Engineer: The target is a DUF3862 domain-containing protein from Paenibacillus, or possibly one domain of it: MLITFAQYEKIEVGMSYDEVKEIVGGEGEALSEAENSVVYNYKGSGDLGANAVLAFHSGKLLTKAQSGLK

The starting binder is this nanobody: EVQLVESGGGVVQPGGSLRLSCAASGFTFNFAHSYWYRQAAGIERELIAAIMSDGSADYVDSVKGRFTISRDNSENTMYLQMNSLRAEDTGLYYCARARYSIIGGVLELELIWGQGTLVTVSS

Backbone model:
Amino acid sequence: MLITFAQYEKIEVGMSYDEVKEIVGGEGEALSEAENSVVYNYKGSGDLGANAVLAFHSGKLLTKAQSGLK
Amino acid sequence: EVQLVESGGGVVQPGGSLRLSCAASGFTFNFAHSYWYRQAAGIERELIAAIMSDGSADYVDSVKGRFTISRDNSENTMYLQMNSLRAEDTGLYYCARARYSIIGGVLELELIWGQGTLVTVSS
């Protein structure tokens, strides 16, 4: 599933993973999981290697970052 | 501290093959995705291949079909198989791996770079 910059911009701190999945249209790849936190990676459209990283704490998006999305 | 070390560079004739390795050492969890870059003399470093956390790979057009990025089961070593080498492939090849960290509630993405391995394709 390729995330676009427009989709990335719609993702807001405090969203659940289900809400994020609805925006992007699919699952991310779990990079790490712990009792109360999960970090997901989405391959993105745009530059080669474009992607977003989304960190969830207690089921809610805590912070996000992207590189190369368009 | 994480260190990346490339190996496998060398001199090869056009049409030949090389396999580059990139070994990670130190504490290596929290890598997101990994890359190969190359740099010819007088040119900016160029991203040529990426492998994502799910194992999917992507390439610039100039190497597509000739180069293959892969990684081992431990994800401590990744590879670039280079086939059908051309003179324009000559350059210093770097691996890079994206590391994420959360500091003060802010997610940061950082590229960790190797020192490079030289590939020379000459007739």

Where does it sit?

Analyst: Mostly against strands of the target, with both chains numbered sequentially rather than by an antibody scheme. The target offers polar side chains at E29, N41, K43 and N51, largely nonpolar surface at L31, V39, V53, A55, T63 and A65, and a loop carrying L48 and G49. All structures and binding effects here are computed, not measured, and may be mistaken.

Engineer: What happens with D54G and S56D in the binder's CDR2?

Analyst: The modelled interface improves, so this candidate becomes the template, the best design so far, from which new candidates are made and against which they are judged. D54 only grazes target E29, whereas G54 hydrogen-bonds to it through the backbone. D56 turns serine's faint contact with target K43 into a salt bridge, and binder M52 gains packing on target N41. Removing an acid near E29 and adding one near K43 both make electrostatic sense, though their contributions can't be separated.

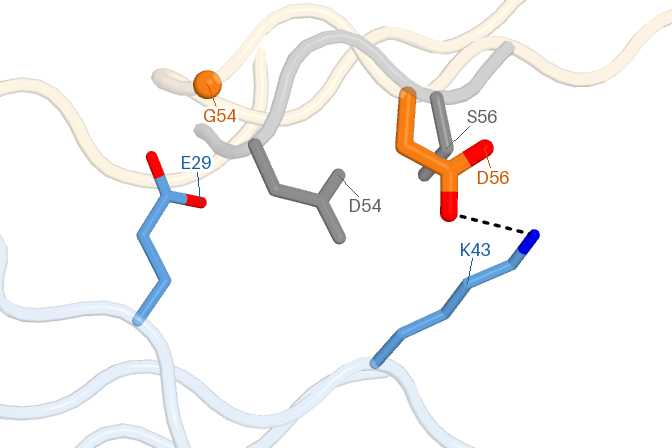
D54G and S56D beside target E29 and K43, with old side chains gray, new ones orange and target residues blue. These views use one predicted model apiece and draw its polar contacts as dashes; a bond that most other predictions lack is treated as absent in the text.

Engineer: And Y59F in CDR2 with L109Q in CDR3?

Analyst: The modelled interaction gets weaker. Either ring at 59 just brushes target L48. L109 packs against target V53 and A65, while glutamine only skims N51 and V53, probably a poor trade on a nonpolar patch. Binder S53 gains a hydrogen bond to target E29, but H33 and D58 lose their packing on the target's loop.

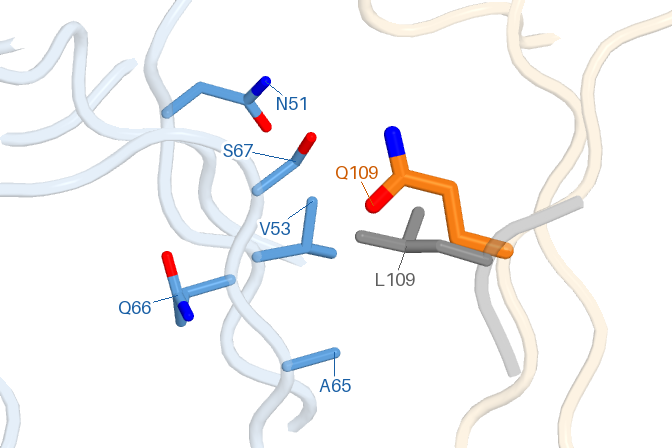
L109Q among target N51, V53, A65, Q66 and S67.

Engineer: What about Y35V in CDR1 together with D56N?

Analyst: That is computed to be strongly unfavorable, with no reliable placement of the binder. In the template, Y35 rests on target G49 and hydrogen-bonds to its backbone, while D56 pairs with target K43. Valine lacks the reach and the hydroxyl, and asparagine lacks the charge, so either loss could be responsible.

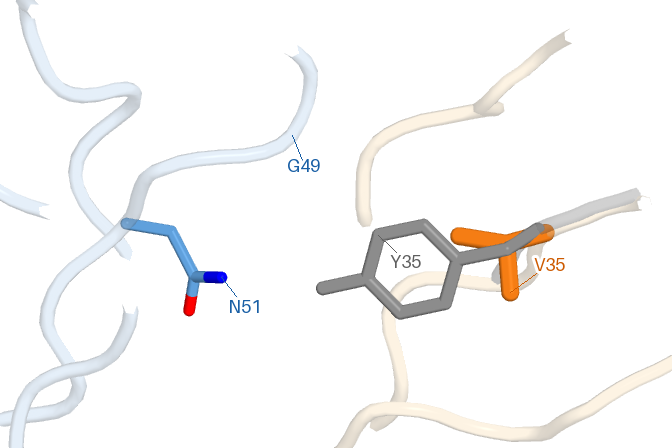
Y35V laid onto the template's pose, near target G49 and N51.

Engineer: How does S53V in CDR2 fare alone?

Analyst: The modelled interface deteriorates sharply, and the binding geometry becomes uncertain. The serine makes only glancing contact with target E29 and L31, so lost contacts don't explain this. Valine branches right beside the backbone, which this loop may not accommodate.

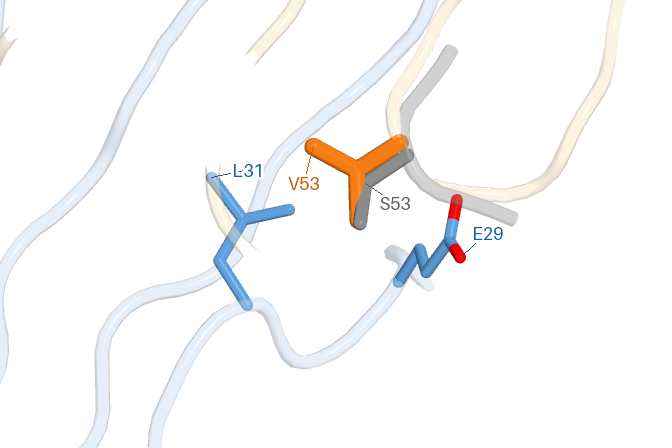
S53V next to target E29 and L31.

Engineer: Suppose D56E is paired with Y100M in CDR3.

Analyst: The modelled interaction gets much weaker, leaving no dependable complex. Y100 lies against target L31 and V39 and hydrogen-bonds to target S32, and methionine has neither its ring nor its hydroxyl. Glutamate keeps the charge that D56 presents to target K43, but on a longer arm. Either change may matter.

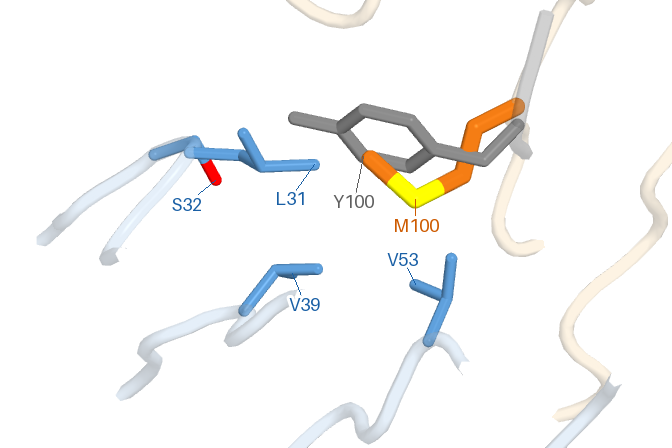
Y100M with target L31, S32, V39 and V53.

Engineer: What do M52R in CDR2 and L107Y in CDR3 do?

Analyst: They are computed to be very unfavorable, and the new contacts can't be assigned. M52 packs along target E29, N41, Y42 and K43, where arginine would bring positive charge near the lysine. L107 sits against target V53, T63 and A65, with a backbone hydrogen bond to T63. Tyrosine may be too bulky to preserve that fit.

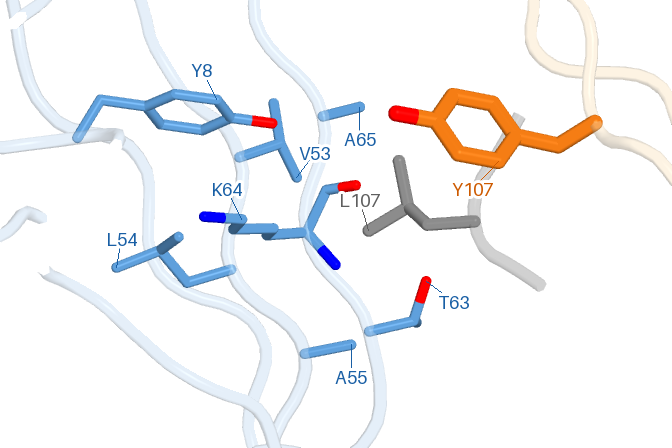
L107Y laid onto the template's pose, among target residues including V53, A55, T63 and A65.

Engineer: And Y100V with L109G?

Analyst: The modelled interface deteriorates badly, with no clear docking arrangement. Both substitutions shrink CDR3 side chains that cover nonpolar target surface, Y100 over L31 and V39, and L109 over V53 and A65. Leaving that surface uncovered is a plausible cause, and glycine may also loosen the loop.

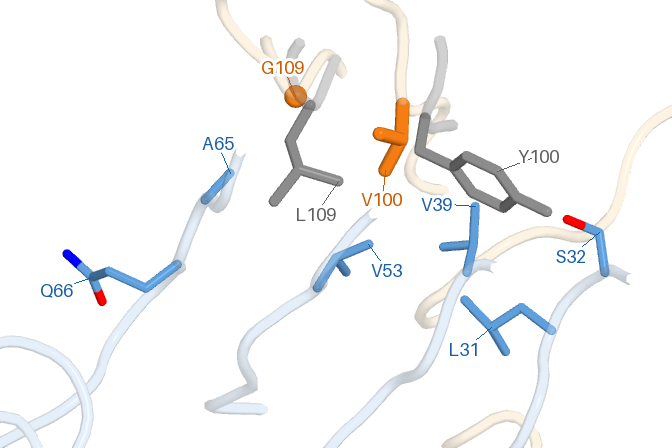
Y100V and L109G facing target L31, S32, V39, V53, A65 and Q66.

Engineer: How about A32Y in CDR1 with L109F?

Analyst: This candidate is computed to be far less favorable, and its orientation is unresolved. Binder A32 lightly touches target L31, N41, N51 and V53, so there may be little room for tyrosine. Phenylalanine keeps 109 hydrophobic but changes the shape offered to target V53 and A65. Crowding is possible at either position.

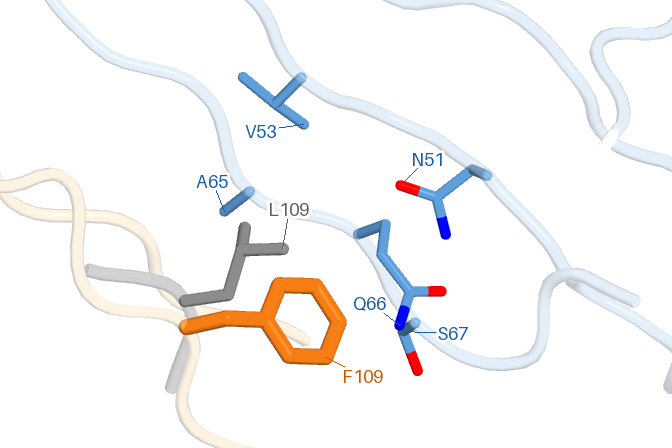
L109F near target N51, V53, A65, Q66 and S67.

Engineer: What follows from V106H and L107S, neighbors in CDR3?

Analyst: A much weaker modelled interaction, without a trustworthy structure. V106 hardly meets target T63, whereas L107 covers target V53, T63 and A65. Serine could still make the backbone hydrogen bond but offers little nonpolar surface. That makes it the likelier cause, although the histidine can't be cleared.

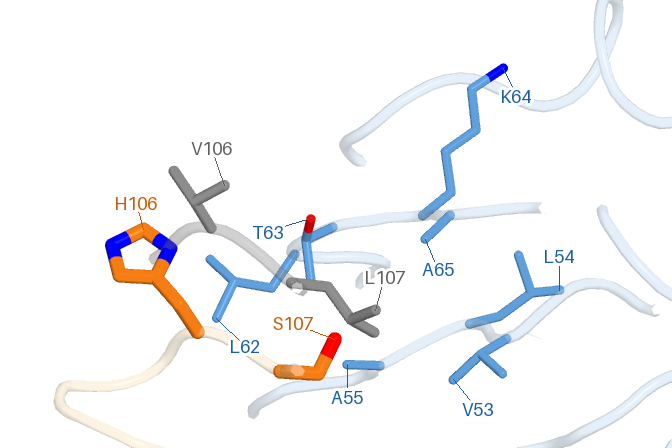
L107S and V106H beside target residues including V53, L62, T63 and A65.

Engineer: What does Y59R do by itself?

Analyst: It is computed to be highly unfavorable, and the binder has no settled position. Y59 only brushes target L48, so its contacts don't account for the result. The ring may help support the nanobody's own structure.

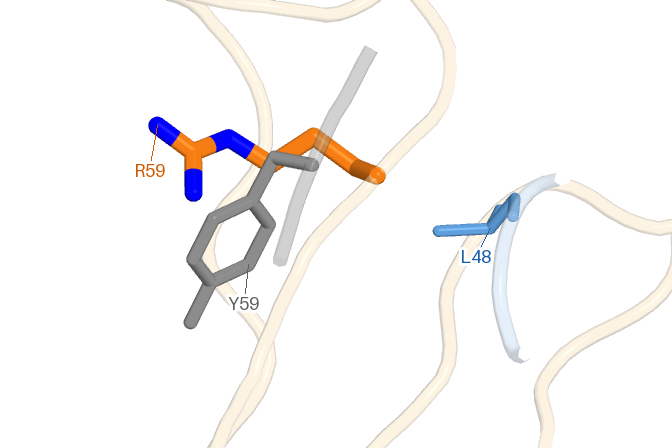
Y59R beside target L48.

Engineer: And S53L?

Analyst: The modelled interaction is essentially unchanged, and the template keeps serine. Leucine packs against target L31, which serine only grazes, but that brings no clear benefit. Since leucine is larger than valine, the trouble with S53V seems to be shape more than size.

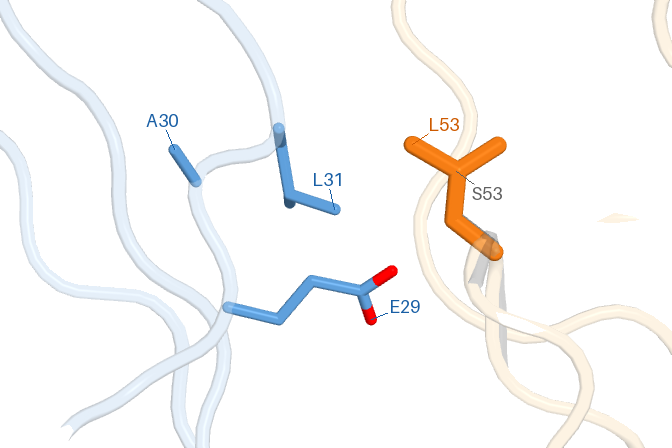
S53L with target E29, A30 and L31.

Engineer: What about H33I in CDR1 with D58F in CDR2?

Analyst: The modelled interface deteriorates greatly, and no convincing arrangement emerges. In the template, H33 hydrogen-bonds to target N41 and lies against G49 and N51. D58 forms a salt bridge with target K43 and packs against L48. Both substitutions remove those polar groups, so the damage can't be assigned to one.

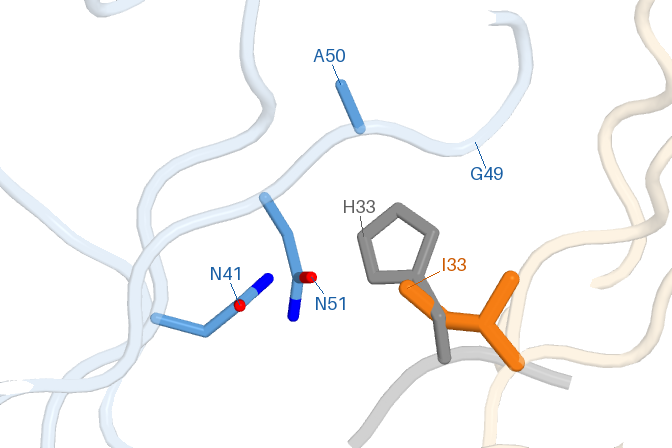
H33I among target N41, G49, A50 and N51.

Engineer: How does G105L in CDR3 compare?

Analyst: The modelled interaction gets far weaker, and the complex is poorly defined. G105 scarcely touches target L62 and T63, so contacts explain little. The loop may need a backbone shape that glycine permits, or may lack space for a side chain there.

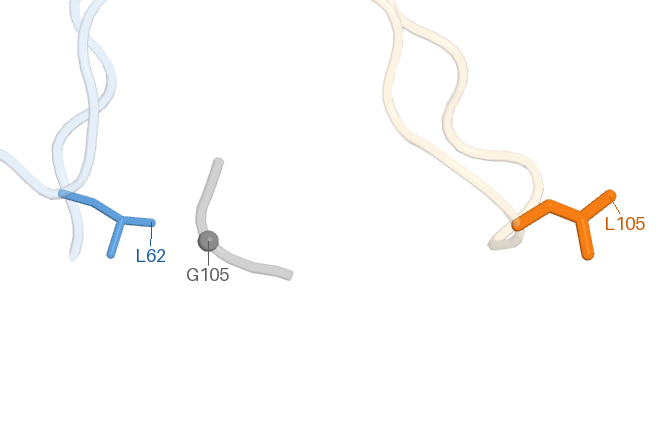
G105L laid onto the template's pose, near target L62.

Engineer: And G54R combined with Y100M?

Analyst: The pair is computed to be markedly unfavorable, with no credible placement. Arginine might seem suited to target E29, but G54's hydrogen bond to it uses the backbone and may rely on glycine's flexibility. Y100M again takes the ring away from target L31 and V39, though it never appears alone.

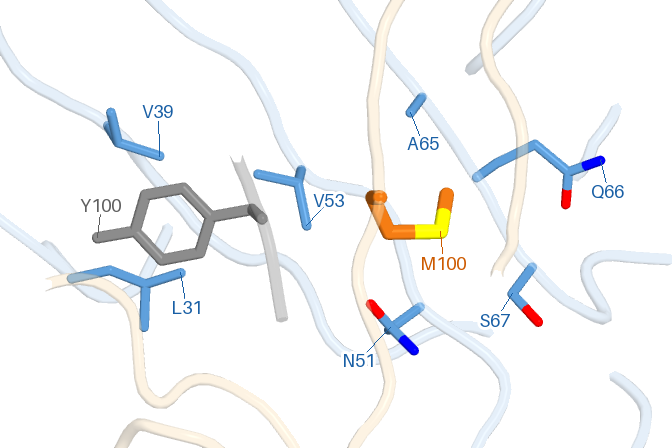
Y100M laid onto the template's pose, with target residues including L31, V39 and V53.

Engineer: What happens with H33M?

Analyst: The modelled interaction gets much stronger, and this candidate becomes the template. Methionine gives up histidine's hydrogen bond to target N41 while keeping the packing on G49 and N51. Backbone hydrogen bonds appear from binder A32 to target N41 and from binder S53 to target E29. A flexible, unbranched side chain may let the neighboring loops settle more closely, which would outweigh the lost bond.

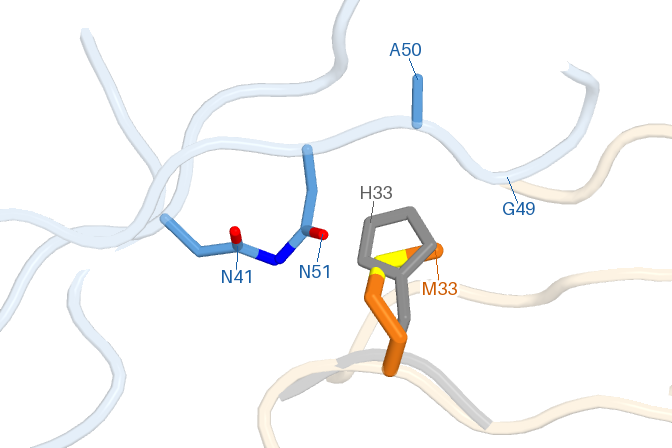
H33M among target N41, G49, A50 and N51.

Engineer: On that template, what do S53V and Y100R give?

Analyst: The modelled interface deteriorates severely, and its geometry is in doubt. Valine, already unfavorable alone, may disturb S53's backbone hydrogen bond to target E29. Arginine replaces a ring that covers target L31 and V39 and bonds to S32, putting charge by a nonpolar patch. Its own share of the damage is unknown.

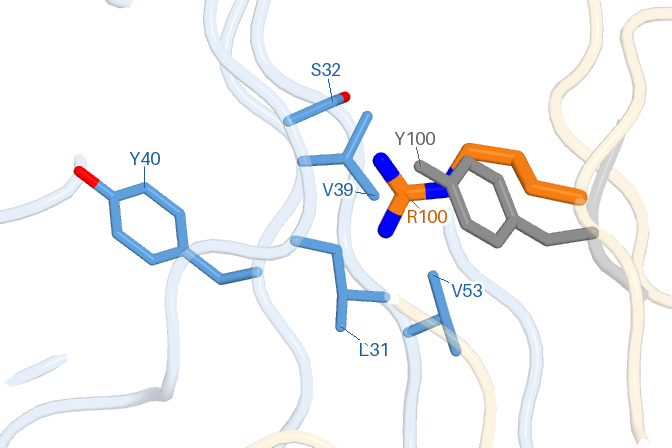
Y100R laid onto the template's pose, near target L31, S32, V39, Y40 and V53.

Engineer: And S53I alone?

Analyst: It is computed to be strongly unfavorable, with no reliable structure to show whether the backbone bond to target E29 survives. Isoleucine, like valine, branches at the beta carbon, whereas leucine, tolerated in the previous template, branches farther out. The pattern suggests that this position dislikes bulk close to the backbone.

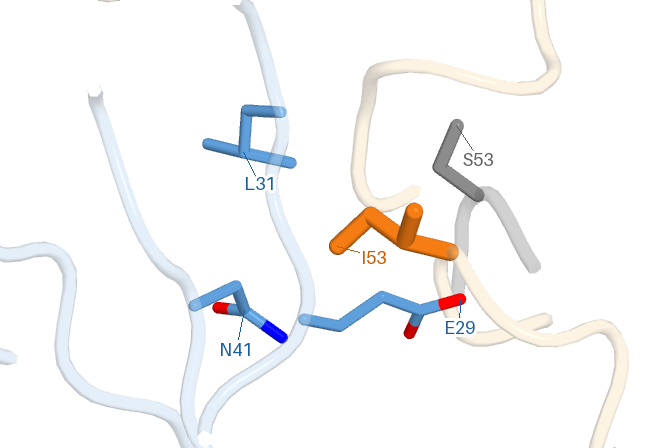
S53I beside target E29, L31 and N41.

Engineer: How about M52T with A98Q in CDR3?

Analyst: The modelled interface improves greatly, and both substitutions enter the template. M52 packs against target E29, N41 and K43, while the smaller threonine keeps the K43 contact and hydrogen-bonds to E29. A98 has no consistent target contact, but glutamine reaches target N51 with a hydrogen bond. The backbone bonds from binder A32 and S53 are lost. Matching polar side chains to polar partners plausibly more than compensates, though neither substitution can take sole credit.

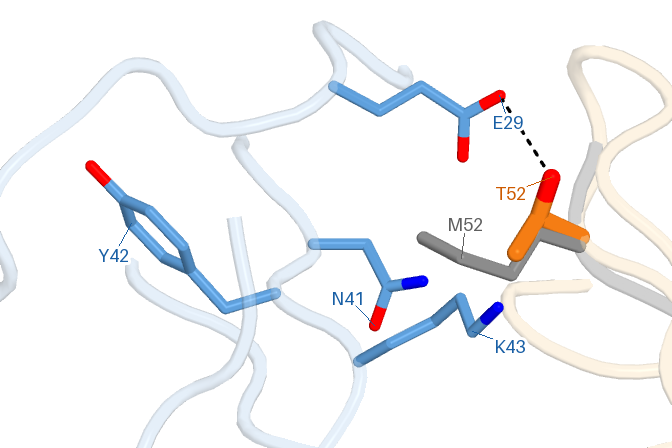
M52T with target E29, N41, Y42 and K43.

Engineer: What about D58Y with L107K?

Analyst: The modelled interaction gets much weaker, and the binder can't be placed with confidence. Tyrosine removes the charge that D58 offers target K43. Lysine brings a charge to where L107 covers target V53, A55, T63 and A65, a surface with no acid to balance it. Both are plausible costs.

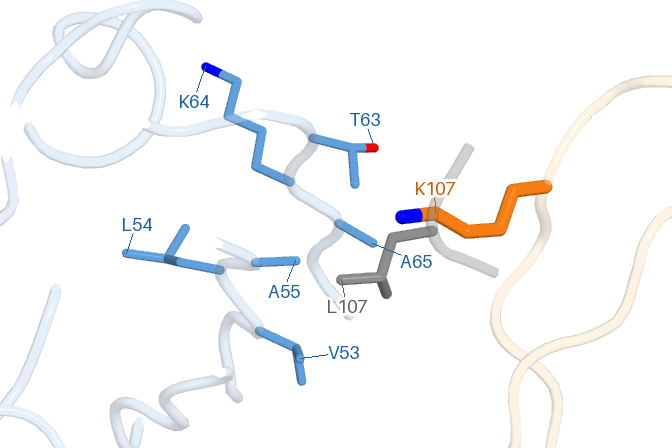
L107K laid onto the template's pose, by target residues including V53, A55, T63 and A65.

Engineer: Which candidate ranks best overall?

Analyst: The one carrying H33M, M52T, D54G, S56D and A98Q. It is computed to be far more favorable than the start, and its interface is predicted with confidence. Its sequence is: EVQLVESGGGVVQPGGSLRLSCAASGFTFNFAMSYWYRQAAGIERELIAAITSGGDADYVDSVKGRFTISRDNSENTMYLQMNSLRAEDTGLYYCARQRYSIIGGVLELELIWGQGTLVTVSS

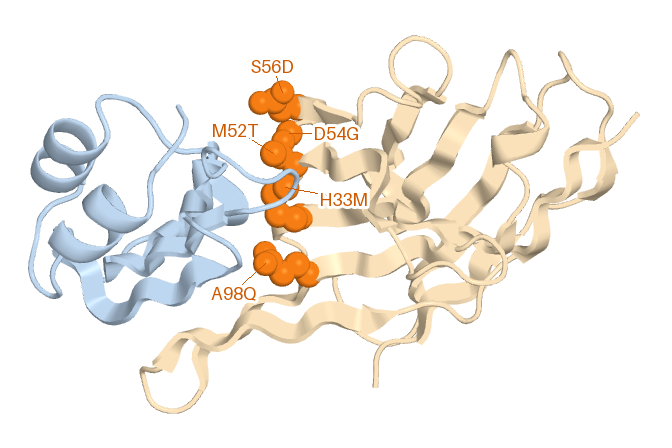
The whole final complex, with the target pale blue, the binder pale orange and side chains that differ from the start as orange spheres.

Engineer: So what does this target want from a binder?

Analyst: The predictions favor a CDR2 that complements the target's charges. Small residues, T52, S53 and G54, hydrogen-bond to target E29, while acidic D56 and D58 form salt bridges with target K43. Around the target's loop, they favor flexible M33 against G49 and N51, Y35 bonding to the G49 backbone, and framework L47 against L48, with Q98 providing an amide long enough to reach target N51.

In CDR3 they favor hydrophobic cover for the target's strands: aromatic Y100 on L31 and V39, I102 on T63, L107 across V53, A55, T63 and A65, and L109 on V53, A65 and Q66.

The clearest things to avoid in the binder, from single substitutions, are valine or isoleucine at 53, arginine at 59 and leucine at 105. The predictions also disfavor candidates that remove the acids at 56 or 58, lose the tyrosines at 35 or 100, or swap the leucines at 107 or 109 for smaller, polar or aromatic residues. Those changes all come in pairs, so the advice on each individual position is less certain.